Nanobody variants against the Bacteroidota type IV secretion protein Rhs

Target, type IV secretion protein Rhs (possibly a single domain of it): MKATKYILIVLAIASLNSGIAAQNSRTERKIRSIVVTQEKYDMLVTRKYKESEQYFDNRGNLVEDITYKQGKISKHFKYQYDADNNKIREEEYDPAGRLIEYSEYKYENGLRVEKNVYDPNKKLKSRKIYQYTEY

Starting nanobody (both chains numbered sequentially, without an antibody scheme): QVQLVESGGGLVQPRGSLRLSCAASGFISDLDSISWYRQAPGKEREMVSTIFIGGGATNYSDSVKGRFTISRDNAKNTVYLHMNSLKPEDTAVYYCNARGFAGRPWGQGTQVTVSS

Predicted complex (target, then binder):
Amino acid sequence: MKATKYILIVLAIASLNSGIAAQNSRTERKIRSIVVTQEKYDMLVTRKYKESEQYFDNRGNLVEDITYKQGKISKHFKYQYDADNNKIREEEYDPAGRLIEYSEYKYENGLRVEKNVYDPNKKLKSRKIYQYTEY
Amino acid sequence: QVQLVESGGGLVQPRGSLRLSCAASGFISDLDSISWYRQAPGKEREMVSTIFIGGGATNYSDSVKGRFTISRDNAKNTVYLHMNSLKPEDTAVYYCNARGFAGRPWGQGTQVTVSS
Repeated sequence: MKATKYILIVLAIASLNSGIAAQNSRTERKIRSIVVTQEKYDMLVTRKYKESEQYFDNRGNLVEDITYKQGKISKHFKYQYDADNNKIREEEYDPAGRLIEYSEYKYENGLRVEKNVYDPNKKLKSRKIYQYTEY
Repeated sequence: QVQLVESGGGLVQPRGSLRLSCAASGFISDLDSISWYRQAPGKEREMVSTIFIGGGATNYSDSVKGRFTISRDNAKNTVYLHMNSLKPEDTAVYYCNARGFAGRPWGQGTQVTVSS
């Protein structure tokens, strides 16, 4: 019988706010990072391959997202947020770690009004404008 | 405007399963994330799970980790919450919430009741 078994190992690193956070039991932990590793078993050899890495800020926002395919980086994004947890910047990187493109977002009254996409040399490639009508 | 409609709630026995759906009227690829929240009677609304639209990363509260799975169907503009191993404490109204460009709209909610 030949059975290729895959075990998905999820490593989650949780951090608590420093100081007095541990005084009250049952404080919900916020995940700082998630690393997913795939182990593949071939008859005599175990191989470990990272599948993804996600990193979060202390407010629960995703700040970095890395996806691997066959052991190599496939997608790599970084994000920044304002104090209201609106995404204000998104960066895309190639497998070699070089910036390919970035976007900046503008908000008015809690509503996204603009998305600007730039090449790595800060040349504007496109702009999306959002307009709203209220009753 | 993005409008969200939840469905799939109902009455289920403990250790049972349900799949909730959050259908978006707009193109969900323009959103940053869609989250499931729940609110039990007399309790504050709490986050259950989030899917981040760009890279597909997911996040879960500790109370549902390992039992619930959030997923997305790009073709149907729909996010699912697959709920397994349900417990009486999972009884709540479940809401979806979107973030990105059109404010932070909420759905109307769908009731999930887990009884013995």

All structures and effects on binding here are computed predictions, and none was measured.

Variant 1. G100L, in the binder's CDR3, had a negative predicted effect. The glycine had only grazed target Y107 and R112, and with leucine the binder could no longer be placed reliably on the target. Glycine takes up little room and permits backbone angles that other residues resist, so leucine may have crowded the site or strained the loop. The starting sequence remained the best design so far.

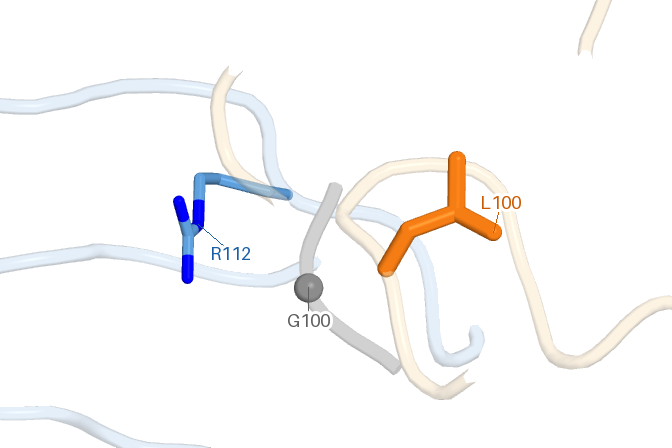
G100L beside target R112, with the old side chain in gray, the new one in orange and target residues in blue. Each close-up shows one of several predicted models, with close polar atoms joined by dashes; the text follows the consensus of the predictions, so the two can differ.

Variant 2. D32R, in CDR1, was predicted to be deleterious and was dropped. The aspartate had rested against target K87 and formed salt bridges with both K87 and R112, whereas the arginine variant gave no dependable binding mode. The likely cause was that the swap removed the partner of two positive side chains and put a longer, positive one in its place.

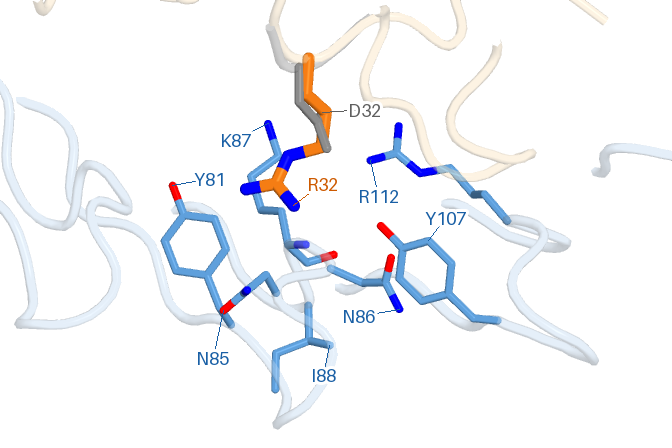
D32R laid onto the earlier design's pose, near target Y81, K87, Y107 and R112.

Variant 3. A57H, in CDR2, gave a predicted loss and was not kept. Alanine had sat against target Q54 and L62, and with histidine the modelled docking became uncertain. An imidazole ring is far larger than a methyl group and may not have fitted this close to the target's strands.

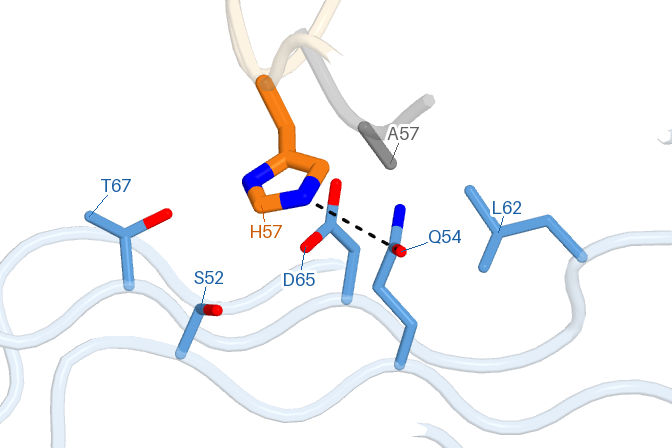
A57H with target Q54, L62, D65 and T67.

Variant 4. For R99L, in CDR3, the predicted effect was negative, and the swap was discarded. Arginine had made only a glancing contact with target N85, yet the leucine variant had no well-defined position on the target. So light a contact did not explain the result, although a hydrocarbon side chain would be a poor match for that polar target loop.

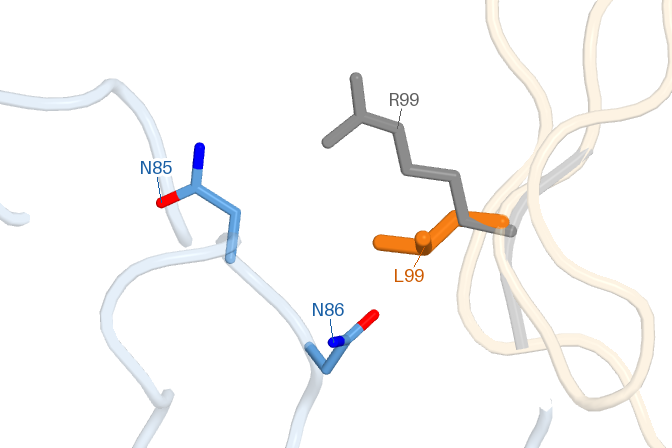
R99L laid onto the earlier design's pose, beside target N85 and N86.

Variant 5. A57L was predicted to be deleterious, so alanine stayed. Leucine might in principle have extended alanine's contact with target L62, but no reliable complex emerged. Together with the histidine result, this suggested that the space by target Q54 and L62 could not take a large side chain, whether polar or hydrophobic.

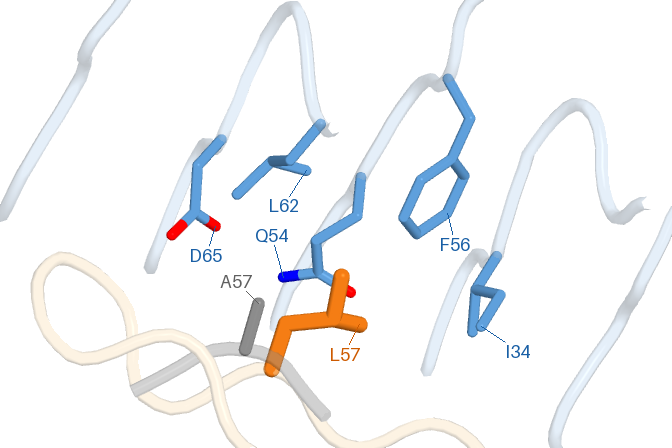
A57L among target I34, Q54, F56, L62 and D65.

Variant 6. N59D, in CDR2, was predicted to be neutral. Asparagine had lain against target F56, while aspartate instead met target R26 and formed a salt bridge with it. As the binder resettled, its G55 backbone gained a hydrogen bond to target Y79, its R99 gained one to the backbone of target N85, and its A57 lost contact with target L62. The new polar contacts apparently did no more than offset the lost packing, and the starting sequence was still the best design so far.

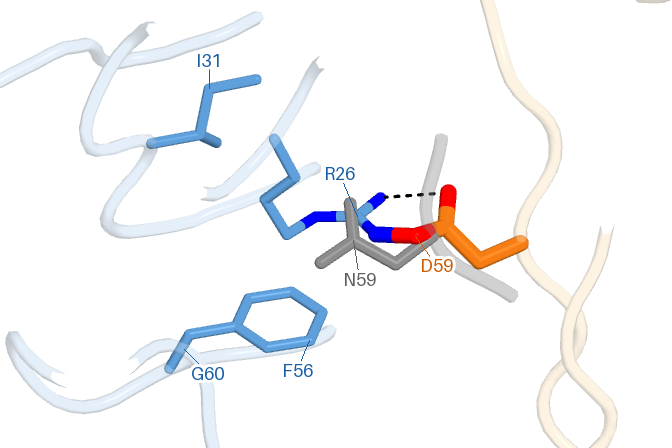
N59D with target R26, I31, F56 and G60.

Variant 7. G103F, in CDR3, brought a predicted loss and was set aside. Glycine had brushed target G110 and L111, and the phenylalanine variant could not be docked with any certainty. A nearby leucine can be a good partner for an aromatic ring, but here the binder's loop probably lacked the room or the backbone freedom to use it.

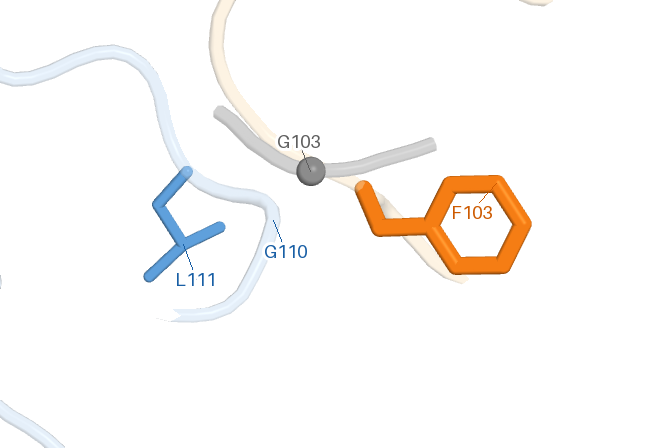
G103F next to target G110 and L111.

Variant 8. F101Q, in CDR3, left predicted binding essentially unchanged. Phenylalanine had leaned on target R112 and Y130, while its backbone hydrogen-bonded to the backbone of R112 and to target Y132. Glutamine kept both hydrogen bonds and the Y130 contact, giving up only the packing against R112. This suggested that the position worked largely through its main chain and did not need an aromatic ring. With no advantage to the swap, phenylalanine was retained.

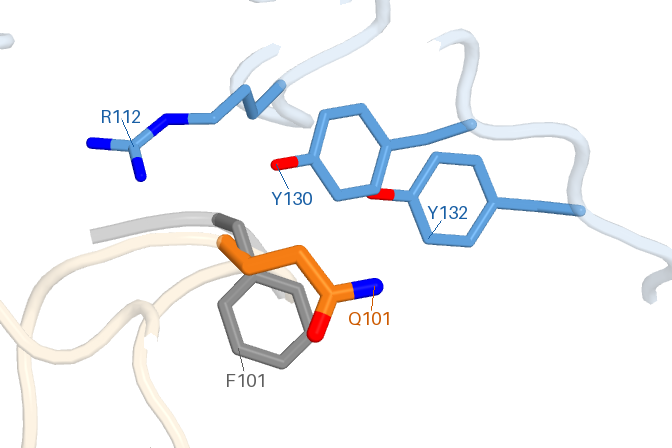
F101Q with target R112, Y130 and Y132.

Variant 9. The predicted effect of R99S was negative, and arginine stayed. Serine replaced a side chain that had only skimmed target N85, but the binder's placement again became unreliable. Since a hydrophobic residue and a small polar one had both fared badly, arginine's reach, its charge or its support of CDR3 may have mattered. The contacts could not distinguish among these.

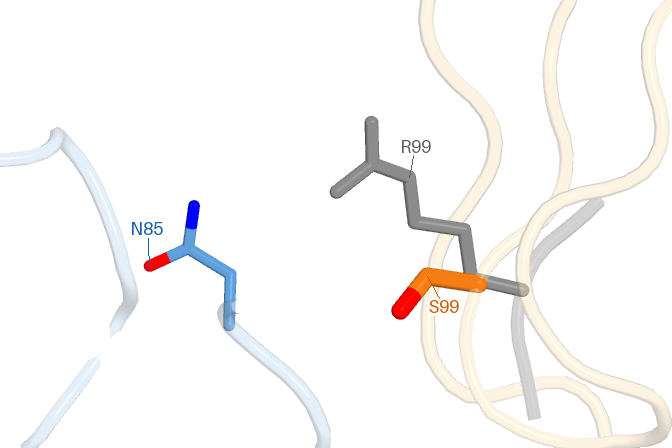
R99S beside target N85.

Variant 10. A57S produced a large predicted gain. Where alanine had simply rested against target Q54 and L62, serine hydrogen-bonded to target Q54 and D65. The binder moved, and further hydrogen bonds appeared from its T58 backbone and N59 to target Q54, and from its R99 to target N61. Binder N59 left target F56, and binder R104 lost its hydrogen bond to target N86. A hydroxyl seemed to satisfy the amide and carboxylate on these target strands without the bulk of histidine or leucine. This variant became the best design so far.

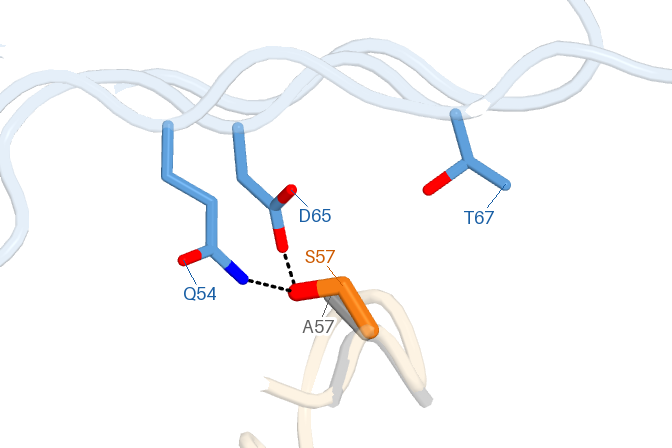
A57S with target Q54, D65 and T67, the old binder laid onto the new pose.

Variant 11. D32W, made with S57 in place, was predicted to be strongly deleterious and was rejected. Tryptophan could not reproduce the aspartate's salt bridges to target K87 and R112, and no trustworthy binding mode was found. Both replacements at this position had removed the negative charge and added bulk, which pointed to a need for a compact acidic residue.

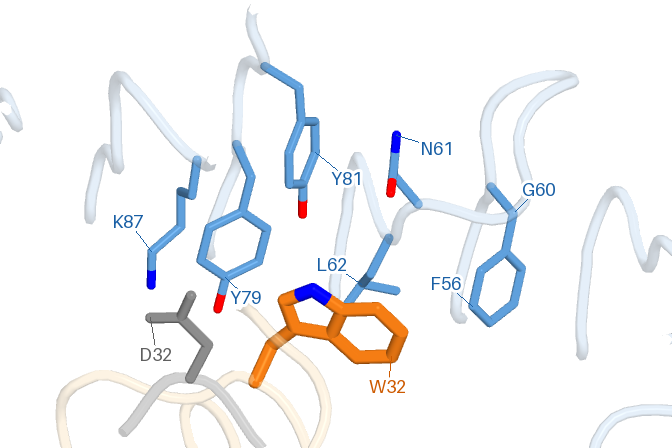
D32W with target F56, L62, Y79, Y81 and K87.

Variant 12. D30L, in CDR1, gave a large predicted loss and was not carried forward. In the best design so far, D30 formed a salt bridge with target K128, lay against and hydrogen-bonded to target Y130, and made a backbone hydrogen bond to target R112. With leucine the complex was too uncertain to assign contacts. Leucine is not much larger than aspartate but can neither pair with a lysine nor accept a side-chain hydrogen bond, so the missing carboxylate was the probable cause.

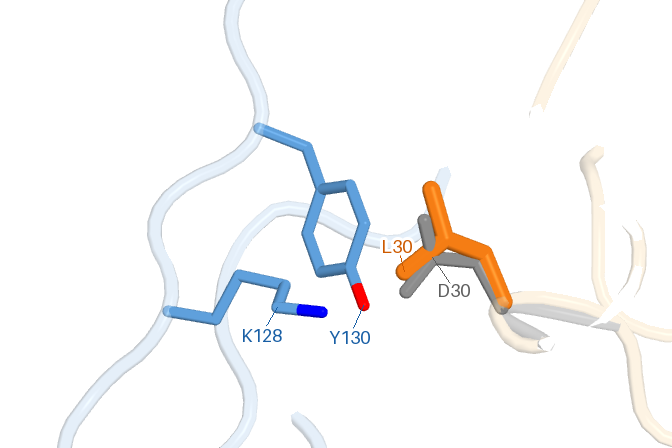
D30L laid onto the earlier design's pose, near target K128 and Y130.

Variant 13. A102G, in CDR3, was predicted to be beneficial. Alanine had lightly touched target L111 and Y132, and glycine was in similarly faint contact with target G110 and L111. The clearer changes were next door as the binder adjusted: its G100 gained a backbone hydrogen bond to target R112, while its F101 lost packing against target R112 and Y132 and the hydrogen bond to Y132. Removing the methyl group may have let the loop lie more favorably along R112. The best design so far now carried A57S+A102G.

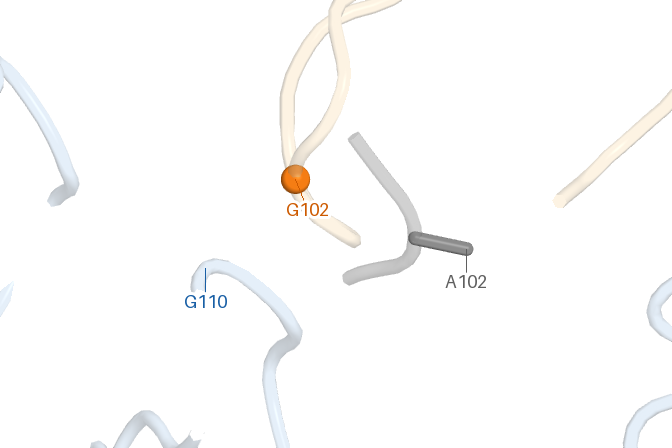
A102G near target G110, the old binder laid onto the new pose.

Variant 14. N97D, at the base of CDR3, had a negative predicted effect and was dropped. Neither residue kept a consistent contact with the target, although the binder sat differently after the swap. The contacts offered no explanation, and an indirect effect of the new charge on the loop was only a possibility.

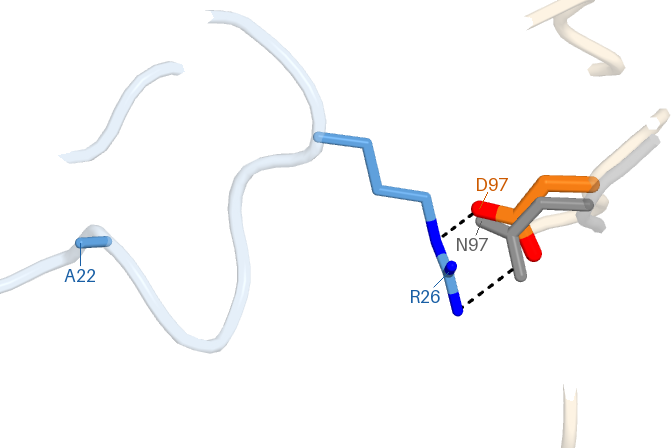
N97D shown with target A22 and R26.

Variant 15. S57T came out as a predicted loss, so serine was kept. Threonine preserved the hydrogen bonds to target Q54 and D65 and also pressed against D65. The binder shifted, however, losing the hydrogen bond from its T58 backbone to target Q54 and the contact between its N59 and target I34. Even one extra methyl group appeared enough to displace the neighboring residues, in keeping with the poor results for larger side chains here.

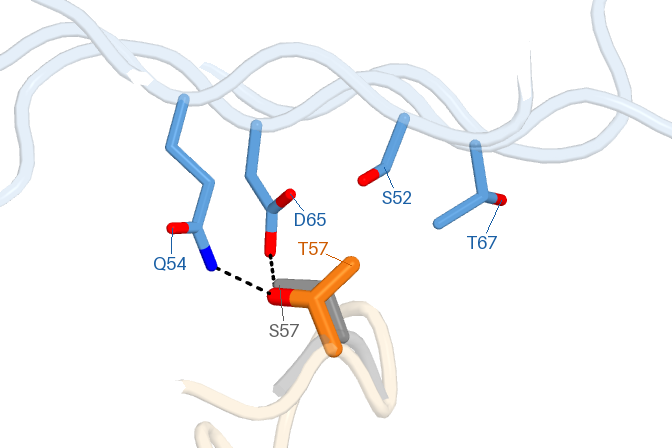
S57T with target S52, Q54, D65 and T67.

Variant 16. S57A, which restored the original residue while keeping G102, was predicted to be strongly deleterious. Serine's hydrogen bonds to target Q54 and D65 gave way to marginal contacts, and as the binder moved, its N59 lost both the contact with target I34 and the hydrogen bond to target Q54. Small size alone was evidently not enough, and the hydroxyl seemed to hold this stretch of CDR2 in place. Serine stayed.

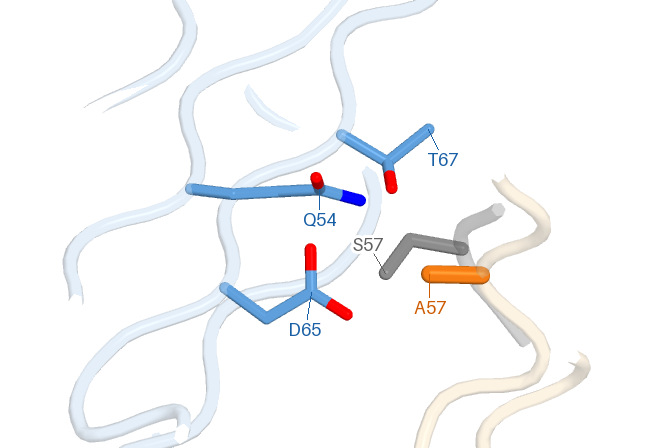
S57A with target Q54, D65 and T67.

Variant 17. For G54S, in CDR2, the predicted effect was positive. Glycine had only just reached target F77 and Y79, whereas serine settled against F77 and hydrogen-bonded to target E90, with some movement of the binder. A short polar side chain probably filled spare room beside the aromatic ring while offering the carboxylate a donor. The swap was kept.

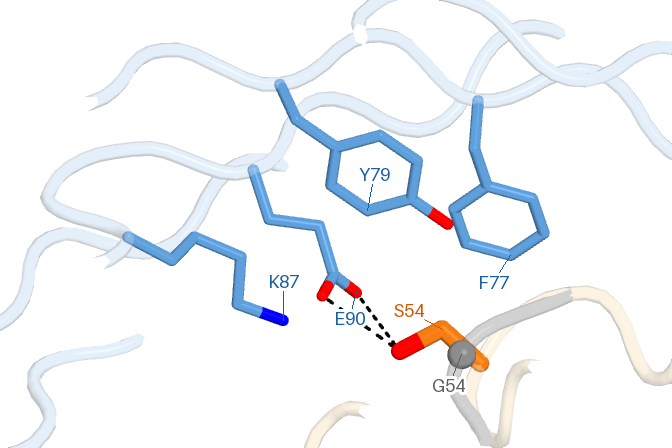
G54S with target F77, Y79, K87 and E90.

The best design overall was G54S+A57S+A102G, with a confidently modelled interface and a large predicted gain over the starting nanobody.

Final sequence: QVQLVESGGGLVQPRGSLRLSCAASGFISDLDSISWYRQAPGKEREMVSTIFISGGSTNYSDSVKGRFTISRDNAKNTVYLHMNSLKPEDTAVYYCNARGFGGRPWGQGTQVTVSS

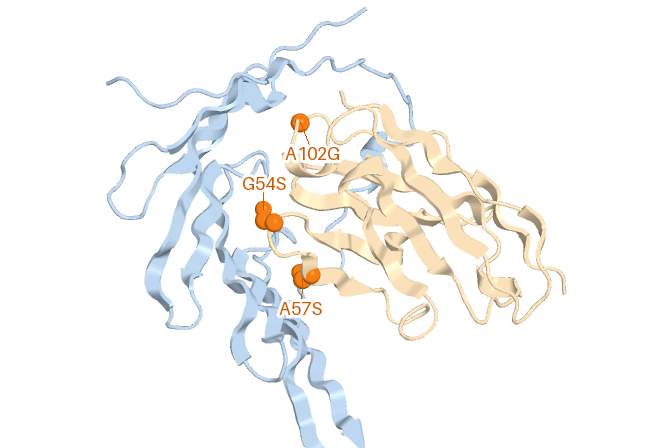
The whole final complex, with the target in pale blue, the binder in pale orange and the side chains that differ from the start as orange spheres.

Against this target, the predictions favor a largely polar interface built from compact side chains. In CDR1 they favor aspartate at binder positions 30 and 32, the first paired with target K128 and the second with target K87 and R112. In CDR2 they favor serine at 57, bonded to target Q54 and D65, and serine at 54, against target F77 and bonded to E90. Position 57 was especially exacting, since alanine lacked the hydroxyl and even threonine seemed too large. Binder T58 and N59 added hydrogen bonds to target Q54, and F52 lay against target L62, although positions 52 and 58 were never varied.

In CDR3 the predictions favor arginine at 99, which ended up hydrogen-bonded to target N61 and the backbone of N85, and glycines at 100, 102 and 103, which probably let the backbone at 100 and 101 approach target R112. Position 101 accepted either phenylalanine or glutamine against target Y130 in the starting design. Binder R104, bonded to the backbone of target N85, and framework E44, paired with target R26, also took part in the final model but were not tested. The predictions argue against replacing the CDR1 aspartates with basic or hydrophobic residues, adding bulk at 57, 100 or 103, exchanging R99 for leucine or serine, and putting aspartate at 97.